# Substitutions in a nanobody against a Neisseria phosphopantetheinyl transferase

The target is a protein of the 4'-phosphopantetheinyl transferase superfamily from Neisseria sp. Its site is built mostly from helices and loops, and mixes nonpolar side chains with charged ones.

Target sequence: MTNTTFLPLWLAGSDSAAHYQPQALDEGDRQRLNKHPALAQRADWQVSRFLKQQAAAPVLSLSHSRGAALLAAGSGLGAVGVDIEYLKPRDFAALAQWCCSPQERQWLAQGGWQAEPYYRLWCLKEALIKAAGLAFPADLPQVGLRWRADGSVYLYAAEQEWQGVSARCGDWVLAAVWQSATPFTPQWHCAGEFPQPDGLVFFPATAEGFNRFSDRHSG

The binder is a nanobody, which starts as: QVQLQESGGGLVQAGGSLRLSCAVSGSTSNIIILDWYRQAPGKQRELVASLISFGITIYADSVKGRFTITRDNAKNTVYLQMNSLKPEDTAVYYCHAIKLDTGYGSEFYDYWGQGTQVTVSS

Computed backbone of the complex, before any changes:
Amino acid sequence: MTNTTFLPLWLAGSDSAAHYQPQALDEGDRQRLNKHPALAQRADWQVSRFLKQQAAAPVLSLSHSRGAALLAAGSGLGAVGVDIEYLKPRDFAALAQWCCSPQERQWLAQGGWQAEPYYRLWCLKEALIKAAGLAFPADLPQVGLRWRADGSVYLYAAEQEWQGVSARCGDWVLAAVWQSATPFTPQWHCAGEFPQPDGLVFFPATAEGFNRFSDRHSG
Amino acid sequence: QVQLQESGGGLVQAGGSLRLSCAVSGSTSNIIILDWYRQAPGKQRELVASLISFGITIYADSVKGRFTITRDNAKNTVYLQMNSLKPEDTAVYYCHAIKLDTGYGSEFYDYWGQGTQVTVSS
Repeated sequence: MTNTTFLPLWLAGSDSAAHYQPQALDEGDRQRLNKHPALAQRADWQVSRFLKQQAAAPVLSLSHSRGAALLAAGSGLGAVGVDIEYLKPRDFAALAQWCCSPQERQWLAQGGWQAEPYYRLWCLKEALIKAAGLAFPADLPQVGLRWRADGSVYLYAAEQEWQGVSARCGDWVLAAVWQSATPFTPQWHCAGEFPQPDGLVFFPATAEGFNRFSDRHSG
Repeated sequence: QVQLQESGGGLVQAGGSLRLSCAVSGSTSNIIILDWYRQAPGKQRELVASLISFGITIYADSVKGRFTITRDNAKNTVYLQMNSLKPEDTAVYYCHAIKLDTGYGSEFYDYWGQGTQVTVSS
């Protein structure tokens, strides 16, 4: 039997804001709220602090978008980054020109500039920047997807390969990235009515696995 | 807050030219994309031209070679030079901006002008 290392990933949406308990904030968050009291009224603050309280473990990475939050928490897991983004129509060709490599732009163009592939790539880039301690937004073009000659795809940041997963949760997409000698298995904790992760793509990915996923999400 | 104000629309004969202007004001730092869109009656709004913050431009196929997007940084104004106009170019033209806010969480914000009418007669 091979040993399995789990990566705990916590997800919640705005329906979880009602469970926010300001009296249970840790000292760092109380100080942040004292400096910025308006945060207490934001759904993303309420949901993300609810998740911190549920996980009850050291925070590795936290992200929020449009009332949803994603948290990686645990000890001894090394560098981990996460990101979650709400899908919205935008000028993706211009955005990709701004933040993507030529190969990434070619991939997005072949898919017809769809929101989900763009936001999955954006989440991977943001997660990599956070995990590798890089500069946002300056390093966005330098991190993300790279293709090998056989068409397989890997994650690159800070002169290293990274492992990761991308998924869709209803109207959100997400990514988690890490480095480990053995693969991490995501352990999903979805609170309340927040949708379960779907359409998972793990990195590194074979050409067939990556291309098949991209074709499956075209409408 | 970003405010966008279009001007320069009007009636022009086919083959003619117009220059649209979009004055950009307010909190303009971290505007990463400035666009022109258009919407003809009964049709969906469509992208016409994009200007990325470091100077690269992108055009819809239907306007390539006829339209040029430029920016005057001193006046904080974006232009759409429209040449060789066709009746199919008749639409309301909208200025649009994407701003990246790096405050609490990273978010893209979209700002729209009110639009200016362009009418190209046969």

Numbering runs sequentially along each chain and follows no antibody scheme. All structures and binding outcomes here come from computed models, not from measurements. Each variant is made from the best design so far, called the parent, and compared with it.

## I52→R

In the binder's CDR2 loop, I52 rests against target A94, Q97 and W98. Is I52→R an upgrade?

No, it is predicted to be a large downgrade, and the parent stays. The variant has no reliable binding pose, perhaps because a long, charged side chain fits poorly against this largely nonpolar stretch of helix.

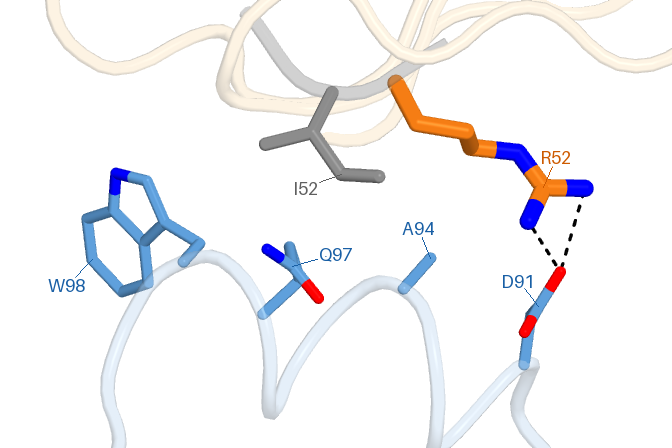
I52→R, with the old side chain in gray, the new one in orange, and target D91, A94, Q97 and W98 in blue. The close-ups each come from a single predicted structure, whose polar contacts are dashed; the description keeps to bonds found in a majority of the models.

## I33→T and L100→P

Binder I33, in CDR1, touches target A94 and L95, while L100, in CDR3, meets target W98, F136 and P137. Gain, loss or no change from I33→T with L100→P?

A heavy predicted loss, with no dependable placement on the target. Threonine offers less nonpolar surface and proline constrains the backbone, so either could be responsible.

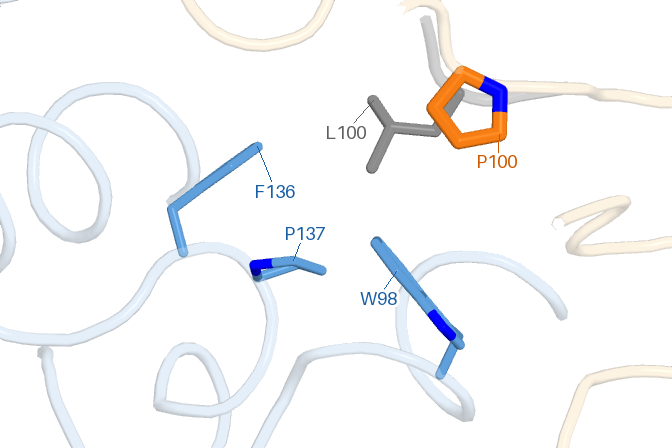
L100→P, overlaid on the parent's pose, near target W98, F136 and P137.

## F108→I and D110→F

In CDR3, F108 nestles among target R90, L95, W98 and W122 and makes a backbone hydrogen bond to R90. Binder D110 forms salt bridges with target K88 and R90. With F108→I and D110→F, is binding tightened or loosened?

Greatly loosened, by the look of the prediction, and no convincing complex emerges. The cause could be the missing aromatic ring, the missing negative charge, or both.

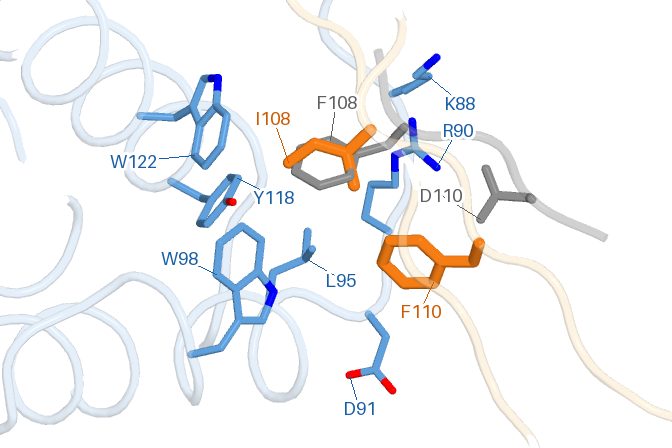
F108→I and D110→F beside target K88, R90, L95, W98 and W122.

## I98→F

The binder's I98, in CDR3, leans on target L95. Can you tell me what I98→F does to affinity?

It lowers predicted affinity. The nanobody takes a different pose, in which F98 has no consistent contact with the target. The ring may be too bulky for the space that isoleucine fills.

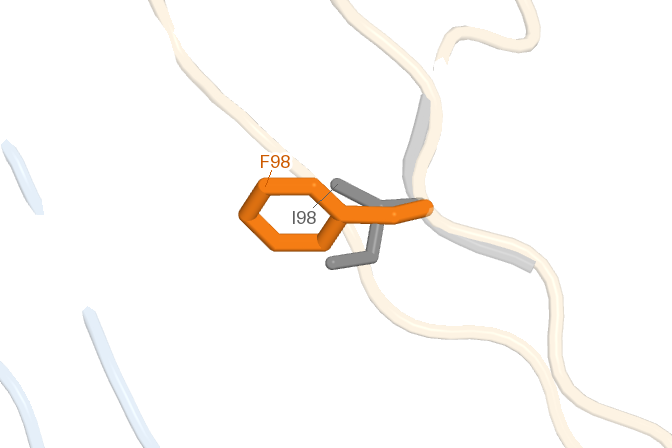
I98→F, with the parent overlaid on the variant's pose and no target residue near enough to draw.

## I58→N

I58, in CDR2, lies against target A93. Is I58→N an upgrade?

No, a predicted downgrade. N58 keeps no lasting contact with the target. Alanine's side chain is just a methyl group, which probably suits a hydrocarbon partner better than a polar amide.

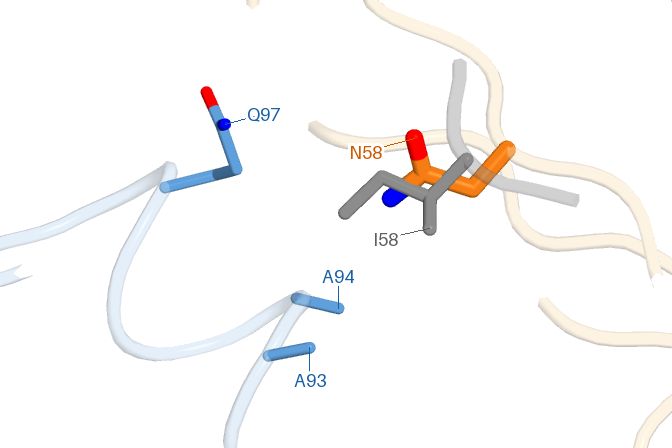
I58→N next to target A93, A94 and Q97.

## I52→Q and F108→Y

Binder I52 touches target A94, Q97 and W98, and binder F108 sits among target R90, L95, W98 and W122. Gain, loss or no change from I52→Q with F108→Y?

A large computed loss, leaving the pose uncertain. Both substitutions bring polar groups into mostly nonpolar surroundings, where shedding water may go uncompensated, but their effects cannot be separated.

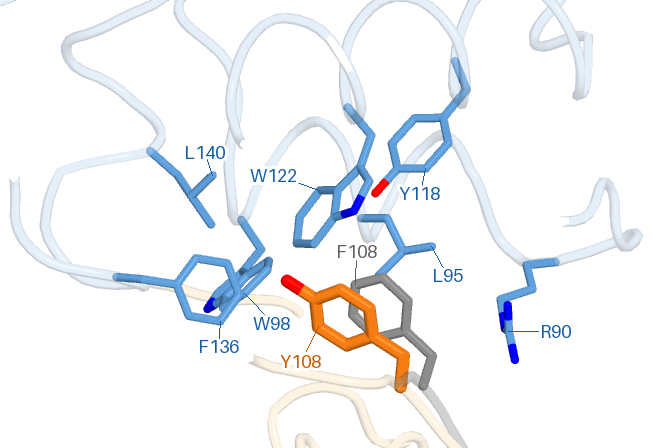
F108→Y, overlaid on the parent's pose, among target R90, L95, W98, Y118 and W122.

## D110→M

D110, in CDR3, pairs its negative charge with target K88 and R90. With D110→M alone, is binding tightened or loosened?

Sharply loosened, going by the model, which finds no trustworthy pose. Methionine is uncharged and cannot form salt bridges. With nothing else changed, the result suggests that this charge pairing helps anchor the loop.

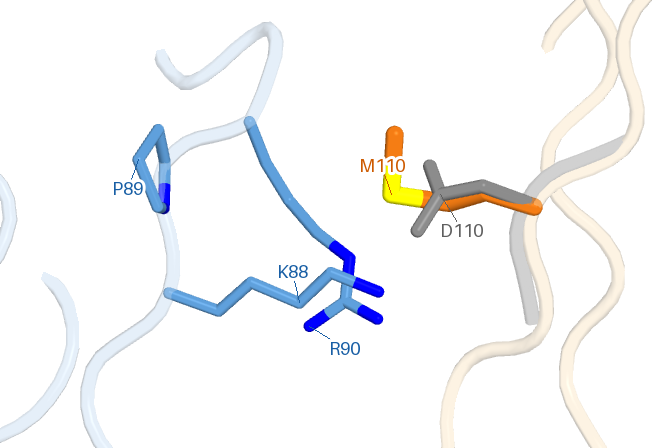
D110→M, overlaid on the parent's pose, by target K88, P89 and R90.

## F54→Y and D110→L

F54, in CDR2, has no regular partner on the target, whereas binder D110 engages target K88 and R90. What do F54→Y and D110→L do to affinity?

They lower predicted affinity steeply, and the variant cannot be placed with confidence. Leucine, like methionine, lacks the charge, which makes it the likelier cause, though tyrosine may contribute.

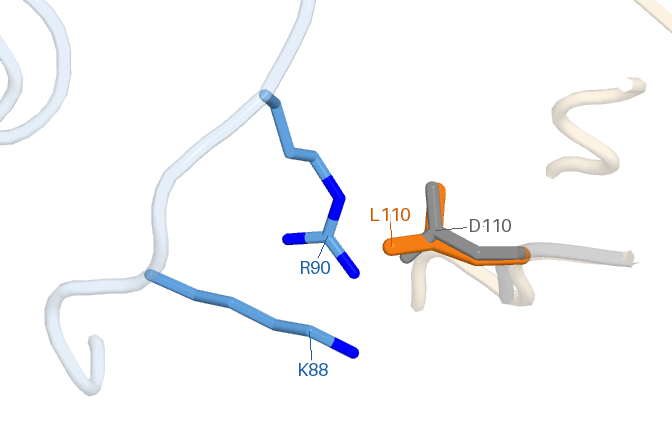
D110→L, overlaid on the parent's pose, by target K88 and R90.

## I52→V

Binder I52 contacts target A94, Q97 and W98, and valine is a similarly branched residue with one carbon fewer. Is I52→V an upgrade?

Yes, a predicted upgrade, and this variant becomes the parent. V52 touches the same residues, so the contacts alone do not explain the gain. A smaller side chain that stays nonpolar may sit more comfortably against the helix.

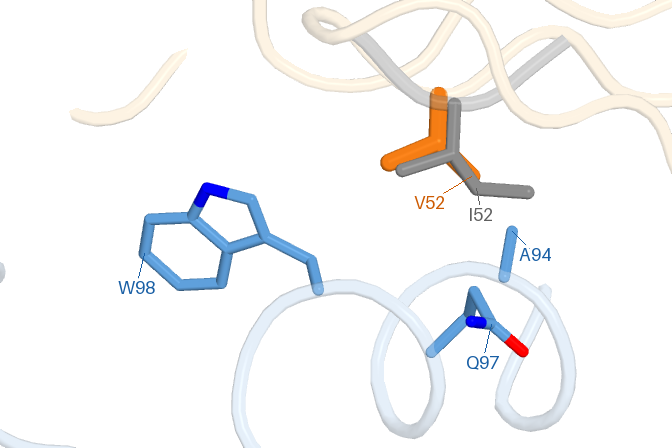
I52→V against target A94, Q97 and W98.

## L100→I and Y104→W

In CDR3, L100 meets target W98, F136 and P137. Binder Y104 lies against target L39, D44, W45 and H64 and hydrogen-bonds to S48 and R49. Gain, loss or no change from L100→I with Y104→W?

Essentially no predicted change, so the parent is kept. I100 trades target P137 for W122. W104 retains the tyrosine's packing partners, adds target R32, and hydrogen-bonds to D44 and H64 instead. These exchanges may each be neutral, or they may cancel.

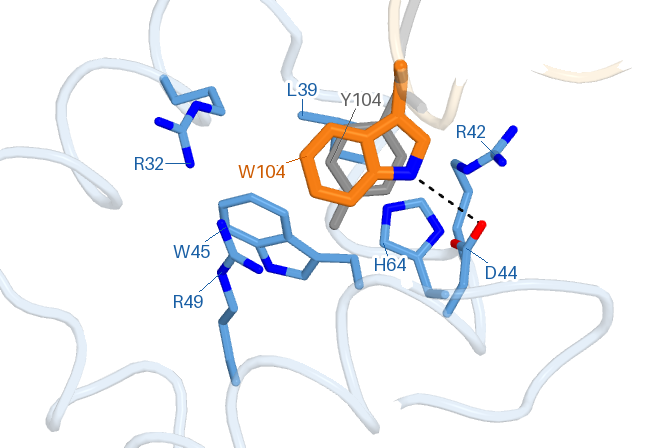
Y104→W among target R32, L39, D44, W45, R49 and H64.

## F54→G and S106→H

In this parent, CDR2's F54 only grazes target W98, and CDR3's S106 rests on target F136. With F54→G and S106→H, is binding tightened or loosened?

Tightened, by the look of the model, and both substitutions carry forward. G54 makes no persistent contact, while H106 keeps F136 and also lies against target E126, hydrogen-bonding to it. Histidine's longer reach toward that acid is a plausible reason, although removing the ring at 54 could also help.

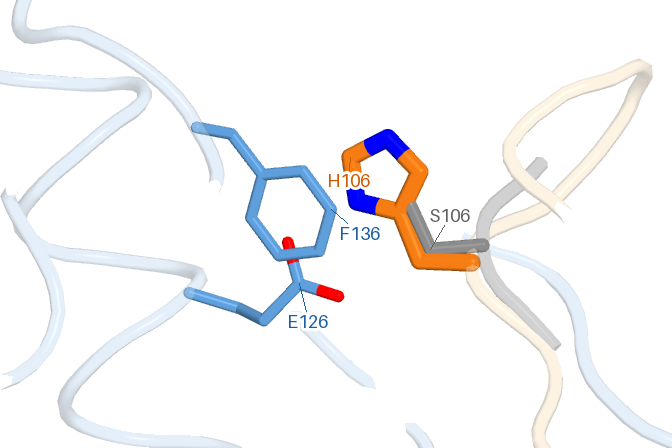
S106→H beside target E126 and F136.

## V52→I

Binder V52 sits against target A94, Q97 and W98. Now that G54 and H106 are in place, can you tell me what the reversal V52→I does to affinity?

It lowers computed affinity, so valine stays. I52 has the same partners, but elsewhere binder D35 loses touch with target D91, and binder I58 with target A94. The extra carbon may hold the neighboring surface slightly away from the target.

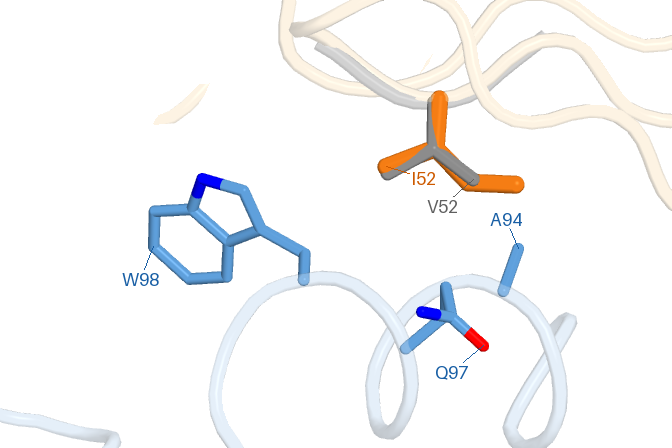
V52→I against target A94, Q97 and W98.

## H106→W and D110→W

In CDR3, H106 hydrogen-bonds to target E126 and touches F136, while D110 pairs with target K88 and R90. Is H106→W with D110→W an upgrade?

No, a severe predicted downgrade, with no credible pose. This fits the other variants lacking D110's charge, although crowding from either tryptophan could add to the damage.

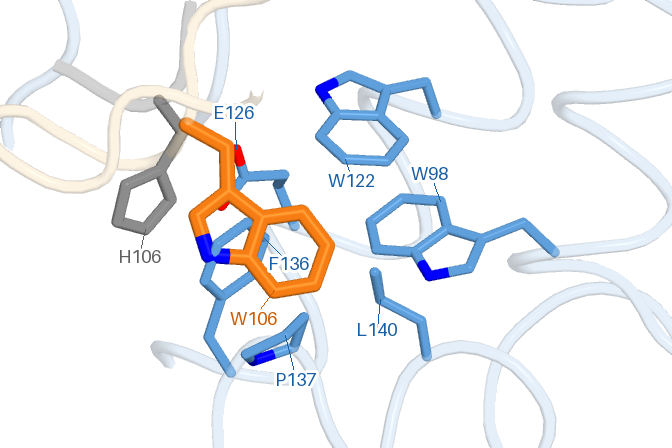
H106→W, overlaid on the parent's pose, near target W98, W122, E126 and F136.

## L100→I and E107→Q

Binder L100 now contacts target W98 and F136, and E107, also in CDR3, brushes target H64, S65 and R66. Gain, loss or no change from L100→I with E107→Q?

A predicted gain, and both enter the parent. I100 adds target W122, while Q107 lightly skims target R42 and D44. Binder Y104 picks up target R42 but loses its hydrogen bond to R49, and binder D35 no longer packs against target D91.

Better nonpolar packing may help, as may removing a negative charge near D44. Neither substitution is tested alone, and L100→I brings no net benefit in its earlier pairing, so the credit remains open.

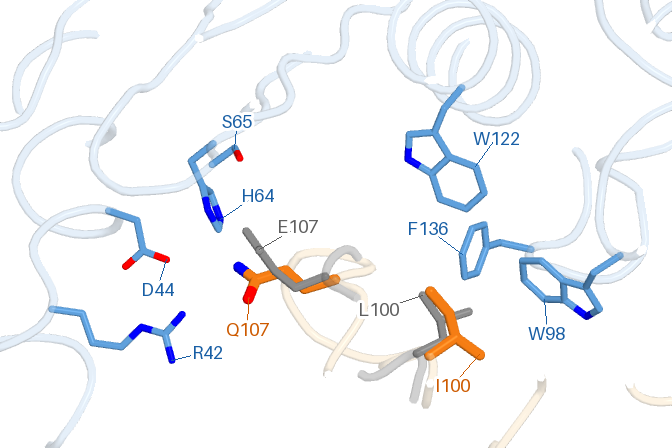
L100→I and E107→Q with target R42, D44, H64, W98, W122 and F136.

## I33→A and V52→E

Binder I33 covers target A94 and L95, and binder V52 meets target A94, Q97 and W98. With I33→A and V52→E, is binding tightened or loosened?

Much loosened, according to the prediction, and the pose is unresolved. Alanine probably leaves a gap, while glutamate puts a charge against nonpolar surface. Either might be enough.

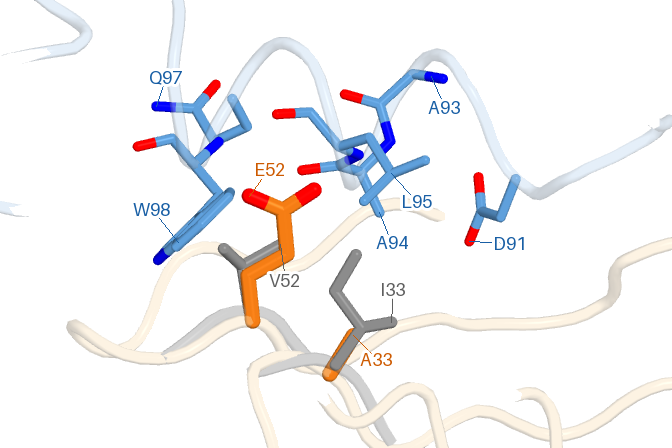
I33→A and V52→E near target A94, L95, Q97 and W98.

## I58→V

In CDR2, I58 now spans target A93 and A94. What does I58→V do to affinity?

It lowers predicted affinity a great deal, and the parent stands. V58 makes only glancing contact with target A93 and Q97, and a new hydrogen bond from binder Q107 to the backbone of target H64 does not compensate. Isoleucine's full nonpolar reach seems to matter, though the contacts do not explain why the loss is so large.

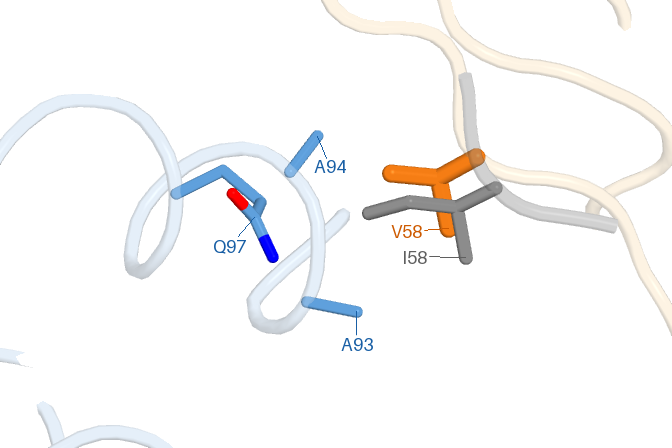
I58→V next to target A93, A94 and Q97.

## The best design overall

The best design carries I52→V, F54→G, L100→I, S106→H and E107→Q. Its interface is modelled with confidence, and it is predicted to bind far better than the starting nanobody.

Final sequence: QVQLQESGGGLVQAGGSLRLSCAVSGSTSNIIILDWYRQAPGKQRELVASLVSGGITIYADSVKGRFTITRDNAKNTVYLQMNSLKPEDTAVYYCHAIKIDTGYGHQFYDYWGQGTQVTVSS

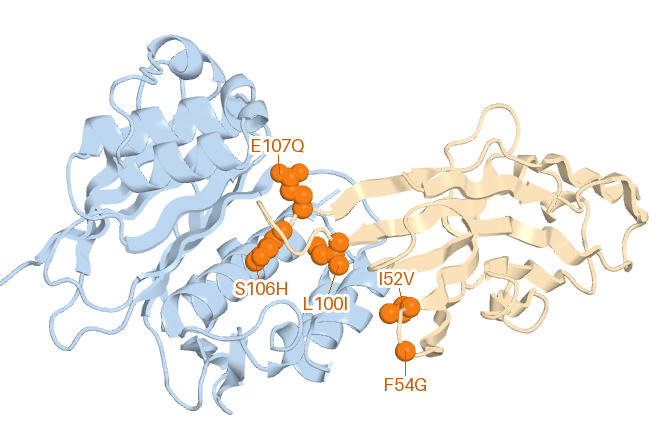
The whole final complex, with the target pale blue, the binder pale orange and side chains that differ from the start as orange spheres.

## What this target wants from a binder

The predictions favor nonpolar cover over target A93, A94, L95, W98, W122 and F136. Binder I32, I33, V52, I58, I98, I100 and the aromatic F108 supply it. Size matters position by position: valine beats isoleucine at 52, yet isoleucine beats valine and asparagine at 58, and phenylalanine at 98.

Around that core, the predictions favor aspartate at binder 110, facing target K88 and R90. The best design also has hydrogen bonds from binder S50, Y104 and H106 to target D91, H64 and E126, respectively. G54 with H106, and I100 with Q107, are supported only as pairs.

The clearest things to avoid are a nonpolar residue at 110, arginine at 52, a shorter side chain at 58 and extra bulk at 98. Paired substitutions also caution against glutamine or glutamate at 52, shrinking I33, proline at 100 and replacing F108.